User: A lone phenylalanine sits among the many charged side chains of this site on a Hyphomicrobiales polyketide cyclase/dehydrase. I have a nanobody against it, with both chains numbered sequentially.

Target: MTIYKSRIIPVSIDRDWREVYDFASIPENFQRWAAGLGRRFEQSGEEWTAEDPDGRLIRIRFSRPNEFGVLDHIVFIEEKETRNAVRVVPNGTGAEVMFTLLKAPEMKDETFAADAAAVGRDLHALKALLER

Starting nanobody: QVQLQESGGGLVQAGGSLRLSCAASGTDIEITNMGWYRQAPGKQREWVAGIYTAGKTIYADFVKGRFTISRDNAKNTVFLQMNSLKPEDTAVYYCNRFRWYDGSAYGPWGKGTQVTVSS

The predicted pose of the binder on its target:
């Protein structure tokens, strides 16, 4: 039985949590705040595809719209899949967005720390966009 | 704090056209899903059209290509161009924010704008 190292990366957004969810859960909006998509973010069937800055193909499978605040998605790069658990919940009159980052056993600590920092930047971009 | 002000309604003969406006304050329509609804006398309010934050538009089946939703983000205003109007389009028209999940309106509602189509 193996439990991976984890980190929850949060952001508080001063906007109704349902509006935060509605914006963040629409796949077309993902490129407006998630920096790692590079270019050509397009729908392909039930998945979305993009090129990362290094030219690699990214495939993303998003959760279906739901009333529970679930923003989970699966990212596929070069046959490797990463499952991202993301939640939006009420926080007073606003929202709390929480990204659970898990460290795969083969991942270096430096890579895990860089991923956490990148997620933090993306969540703060989402905050800035929605509080404008 | 969200305020929605509908305008542009009036009396028009069947086959005519009207353009409705929805001026919004307290919300930024560029990052909000906006829609039009209508309520005829004795009937429930029904969804007419929507425009998503990314710009994609969707319409109720009864529109059948006669109406076009659009927006001007700089003016924070949503529009409904209504062509080929029929007497059954007679209703008070409202704009609102809507949930992506099921299309339901957030509220609050404005006063609406009356559209009356004579035969």
């Amino acid at each position: 039985m193996t439990i991976y190292k984890s980190r929850i990366i949060p952001v508080s957004i001063d906007r109704d949590w349902r509006e935060v969810y509605d914006f963040a859960s629409i796949p077309e909006n993902f490129q407006r705040w998630a920096a790692g998509l590079g270019r050509r973010f397009e729908q392909s069937g039930e998945e979305w595809t993009a090129e990362d800055p290094d030219g690699r193909l990214i495939r993303i499978r998003f959760s279906r719209p739901n009333e529970f605040g679930v923003l989970d998605h699966i990212v596929f790069i070069e046959e490797k899949e990463t499952r991202n658990a993301v939640r939006v919940v009420p926080n007073g009159t606003g929202a709390e967005v929480m990204f659970t980052l898990l460290k795969a056993p083969e991942m270096k600590d430096e890579t895990f720390a860089a991923d956490a920092a990148a997620v933090g930047r993306d969540l703060h971009a989402l905050k800035a966009l929605l509080e404008r | 704090q969200v305020q929605l002000q509908e305008s542009g309604g009036g009396l028009v003969q069947a086959g005519g056209s009207l353009r409705l406006s929805c001026a919004a304050s307290g919300t930024d329509i560029e990052i909000t899903n906006m829609g039009w609804y209508r309520q005829a006398p004795g009937k429930q309010r029904e969804w007419v059209a929507g425009i998503y934050t990314a710009g994609k538009t969707i319409y109720a089946d009864f529109v059948k290509g006669r109406f076009t939703i659009s927006r001007d983000n700089a003016k924070n205003t949503v529009f409904l161009q209504m062509n080929s109007l029929k007497p059954e389009d007679t209703a008070v028209y409202y704009c609102n924010r809507f949930r992506w999940y099921d299309g339901s309106a957030y509220g609050p509602w404005g006063k609406g704008t009356q559209v009356t189509v004579s035969s």

How does it sit?

Expert: CDR1 lies against that phenylalanine, target F23, and nearby arginines. CDR2 meets target E28 and N29, while CDR3 covers R18 to P27 and the P65 to E67 loop. All structures and binding effects here, however plausible, are computed rather than measured.

User: Binder T53 in CDR2 touches target F23 and hydrogen-bonds to N29; F98 in CDR3 grazes target D22. What does T53S/F98M do?

Expert: The predicted effect is positive, and this mutant becomes the current lead. S53 keeps the N29 bond without touching F23, M98 still only grazes D22, and binder W100 gains a hydrogen bond to target S25. Neither substitution can be credited alone.

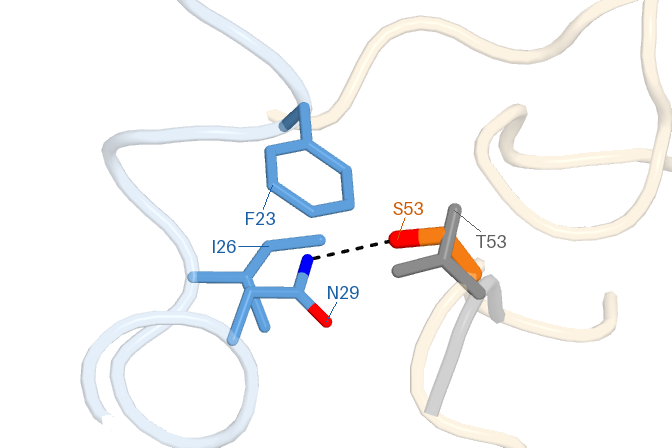
T53S near target F23, I26 and N29, with the old side chain gray, the new one orange and target residues blue. Here and below, any dashes link polar atoms that lie close in one sampled model; the text follows the consensus of the predictions, so the two can differ.

User: In CDR1, D28 forms a salt bridge with target R132, and T32 hydrogen-bonds to target R15. What about D28G/T32S?

Expert: It is predicted to weaken binding greatly, and no reliable pose emerges. Glycine removes a charge partner and may loosen the loop, though T32S could share the blame.

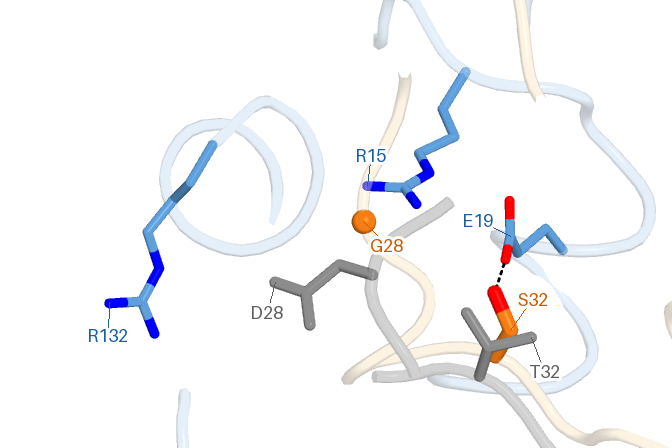
D28G/T32S with target R15, E19 and R132.

User: Binder I31, also in CDR1, rests against target R15, F23 and L130. And I31L?

Expert: That is expected to enhance affinity, so it joins the current lead. L31 contacts F23, L129, L130 and R132, although binder T32 loses its R15 bond. Leucine branches farther from the backbone, which may fit this largely hydrophobic patch better.

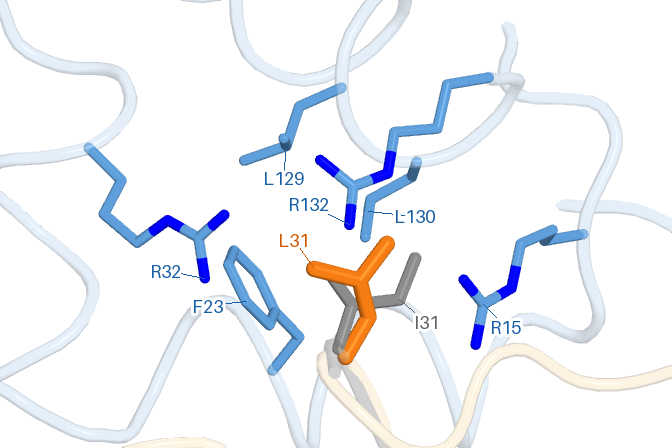
I31L among target R15, F23, L129, L130 and R132.

User: N33 in CDR1 only brushes target D22 and I26. How does N33P fare?

Expert: It underperforms badly in silico, with no dependable placement on the target. Such light contacts explain little; proline may distort the end of the loop by restricting the backbone and removing its amide hydrogen.

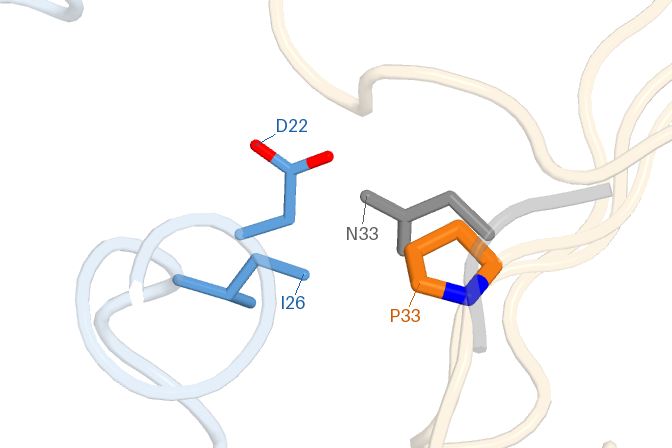
N33P beside target D22 and I26.

User: Y106 in CDR3 lies on target R18 and E19, hydrogen-bonding to their backbone and to D22. What happens with Y106K?

Expert: The predicted effect is strongly negative, and the binding pose becomes uncertain. Despite the nearby acids, a flexible lysine probably cannot replace the ring's broad packing surface.

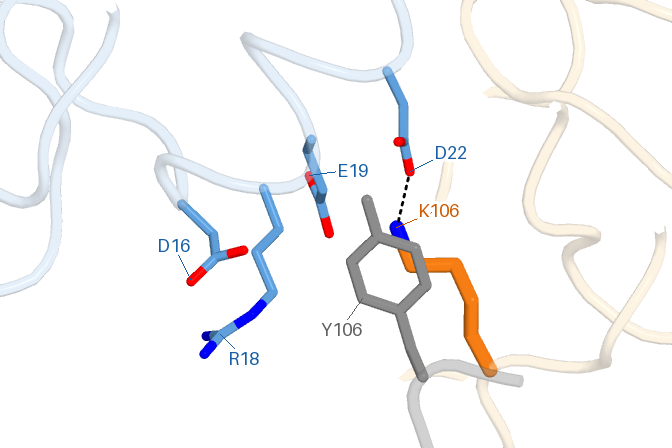
Y106K with target D16, R18, E19 and D22.

User: Y101 in CDR3 leans on target N66 and E67. What comes of Y101M?

Expert: Predicted binding is essentially unchanged, and the current lead keeps tyrosine. M101 covers P65, N66 and E67, suggesting that a long, uncharged side chain can substitute for the ring.

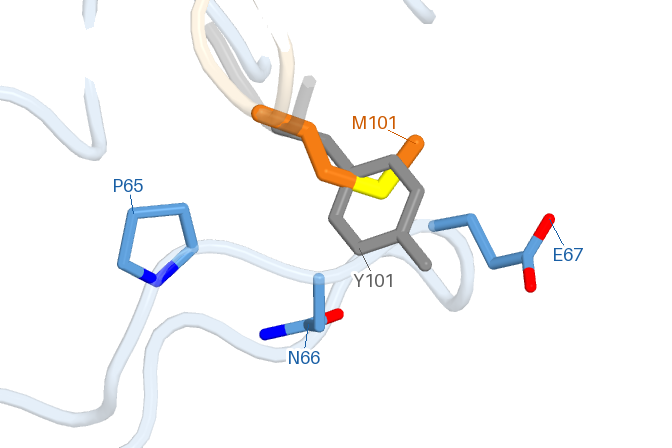
Y101M against target P65, N66 and E67.

User: E30 in CDR1 forms salt bridges with target R32 and R132, and R97 in CDR3 forms one with target E19. What about E30I/R97Y?

Expert: The pair is expected to reduce affinity sharply, leaving no trustworthy pose. Both replacements are neutral, so lost charge pairing is a likely cause, but their shares cannot be separated.

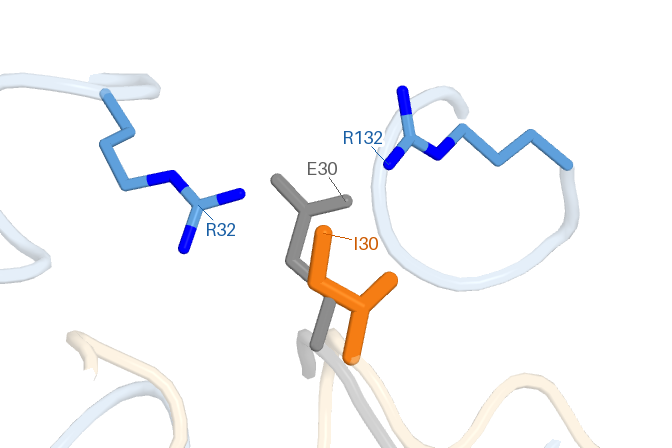
E30I near target R32 and R132.

User: Y52 in CDR2 sits against target I26. How does Y52N compare?

Expert: It outperforms the current lead in silico and takes its place. N52 still touches I26. Binder Y101 gains contact with target P65 and a hydrogen bond to E67, while W100 loses its S25 bond. The smaller side chain may let CDR3 settle differently.

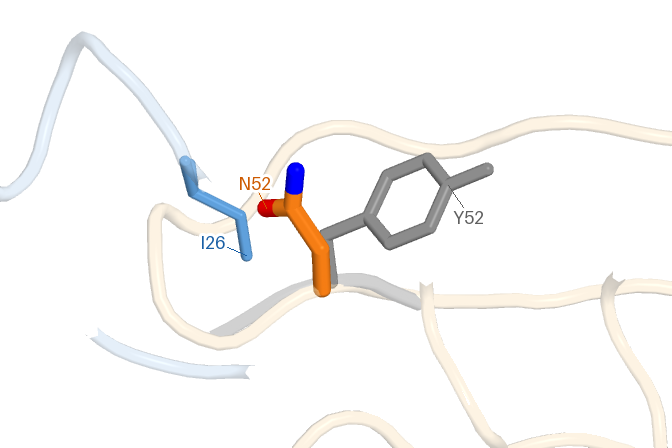
Y52N beside target I26.

User: Binder L31 contacts target F23, L129, L130 and R132, and S53 bonds to N29. What does L31V/S53T do?

Expert: This mutant is predicted to weaken binding substantially. V31 gains a backbone hydrogen bond to R15 but loses R132, and T53 touches F23 again while keeping N29. Farther away, binder R99 loses its salt bridge with target D22, and both R99 and W100 stop packing there. The binder may sit differently, through either substitution or both.

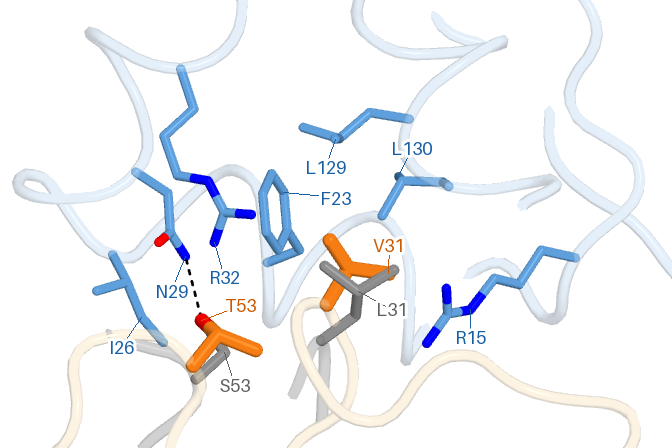
L31V/S53T with target R15, F23, N29, L129 and L130.

User: Binder Y106 both packs on target R18 and E19 and hydrogen-bonds to their backbone and D22. What about Y106F?

Expert: The predicted effect is about neutral, so tyrosine stays. F106 keeps the packing without the hydrogen bonds, which suggests the ring matters more than the hydroxyl.

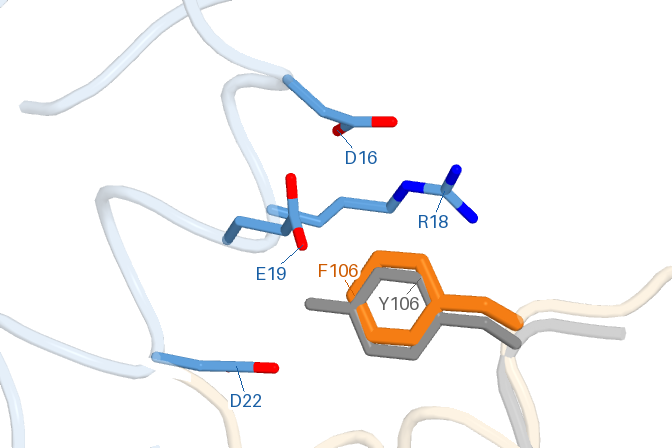
Y106F with target D16, R18, E19 and D22.

User: And L31V alone, replacing the leucine that meets target F23, L129, L130 and R132?

Expert: Even alone, it is expected to reduce affinity greatly. V31 keeps the three hydrophobic partners but misses R132. New hydrogen bonds form to target R15 and R32, yet binder R99 stops packing on R18 and D22, and Y101 loses its E67 bond. The shorter side chain may shift the whole interface.

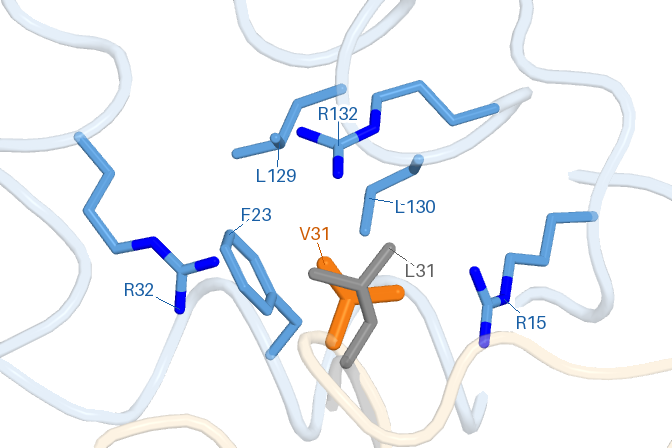
L31V among target F23, L129, L130 and R132.

User: Binder Y101 now lies along target P65, N66 and E67, hydrogen-bonding to E67. How does Y101R do?

Expert: It underperforms in silico. R101 touches the same three residues but forms neither a hydrogen bond nor a salt bridge with E67. Target D22 also loses its salt bridge with binder R99 and its backbone hydrogen bond with W100, so the added charge may unsettle CDR3.

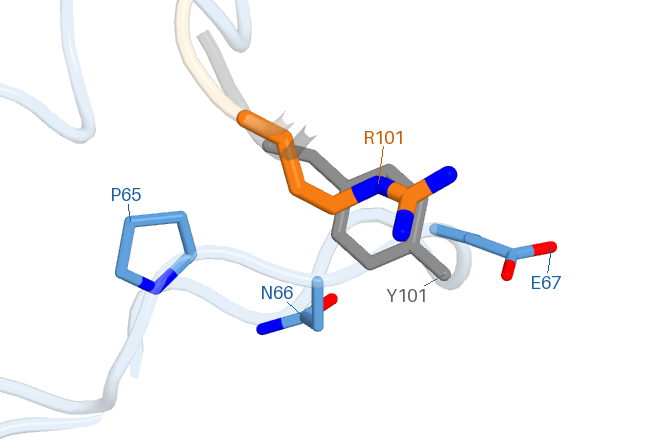
Y101R against target P65, N66 and E67.

User: What if L31P replaces the binder leucine touching target F23, L129, L130 and R132?

Expert: The predicted effect is negative. P31 reaches only F23 and L130, though binder D28 gains a backbone hydrogen bond to target R15. Proline probably covers the patch less fully, but the contacts do not explain why it costs less than valine.

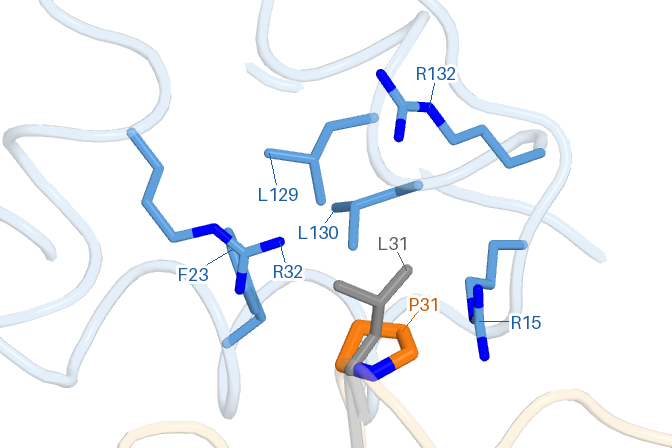
L31P among target F23, L129, L130 and R132.

User: With binder L31 on that same patch and Y101 on the target's P65 to E67 loop, what does L31H/Y101V give?

Expert: It is predicted to weaken binding severely. H31 keeps F23, L129 and L130, loses R132, and hydrogen-bonds to target R32 and the L129 backbone. V101 loses E67, and binder D102 ends up near that like charge. A polar ring on a hydrophobic patch, the repulsion, or both could be responsible.

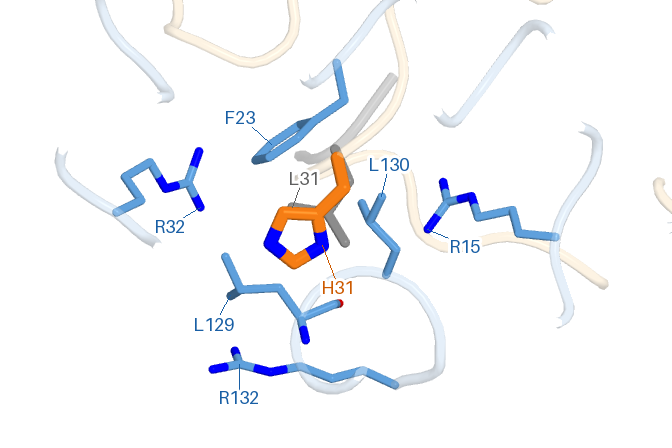
L31H among target F23, R32, L129, L130 and R132.

User: Binder Y101 covers target P65 to E67, and Y106 meets R18, E19 and D22. What about Y101S/Y106D?

Expert: That mutant underperforms by a wide margin in silico. S101 hardly reaches P65, D106 puts a negative charge near target D22, and binder R99 loses its hold on R18 and D22. Losing two rings and adding repulsion plausibly both contribute.

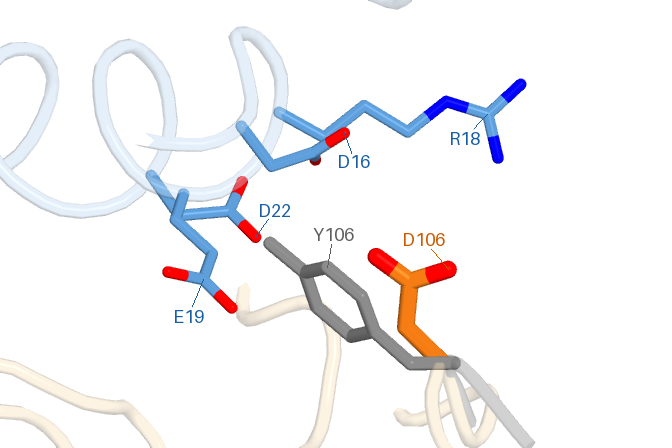
Y101S/Y106D, showing position 106 with target D16, R18, E19 and D22.

User: Which design comes out best overall?

Expert: The one carrying I31L/Y52N/T53S/F98M. It far outperforms the starting nanobody in silico, with a confidently modelled interface.

Final nanobody: QVQLQESGGGLVQAGGSLRLSCAASGTDIELTNMGWYRQAPGKQREWVAGINSAGKTIYADFVKGRFTISRDNAKNTVFLQMNSLKPEDTAVYYCNRMRWYDGSAYGPWGKGTQVTVSS

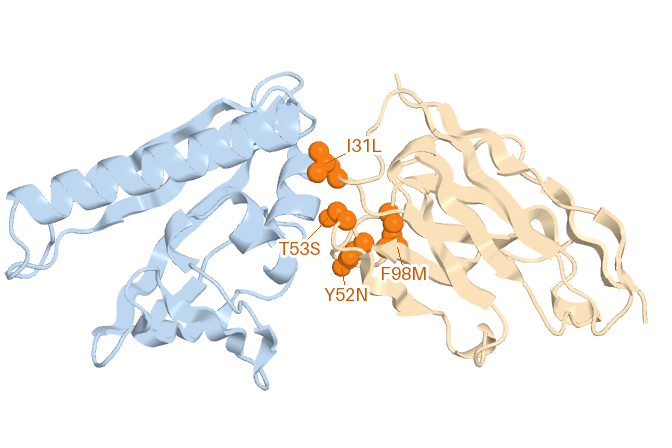
The final complex, with the target pale blue, the binder pale orange and side chains that differ from the start as orange spheres.

User: So what does this target want from a binder?

Expert: The predictions favor leucine at binder position 31, spanning target F23, L129, L130 and R132, over isoleucine, valine or proline. They favor an aromatic ring at 106 against target R18 and E19, with the hydroxyl optional, and a large uncharged residue at 101 along P65 to E67. Asparagine is preferred to tyrosine at 52, while S53 and M98 are supported only as a pair.

The best model also pairs binder D28 and E30 with target arginines and R97 with target E19, and places R99 and W100 on D22, although none of these was changed alone. The predictions argue against stripping those charge pairs, putting proline at 31 or 33, or adding charge at 101 or 106.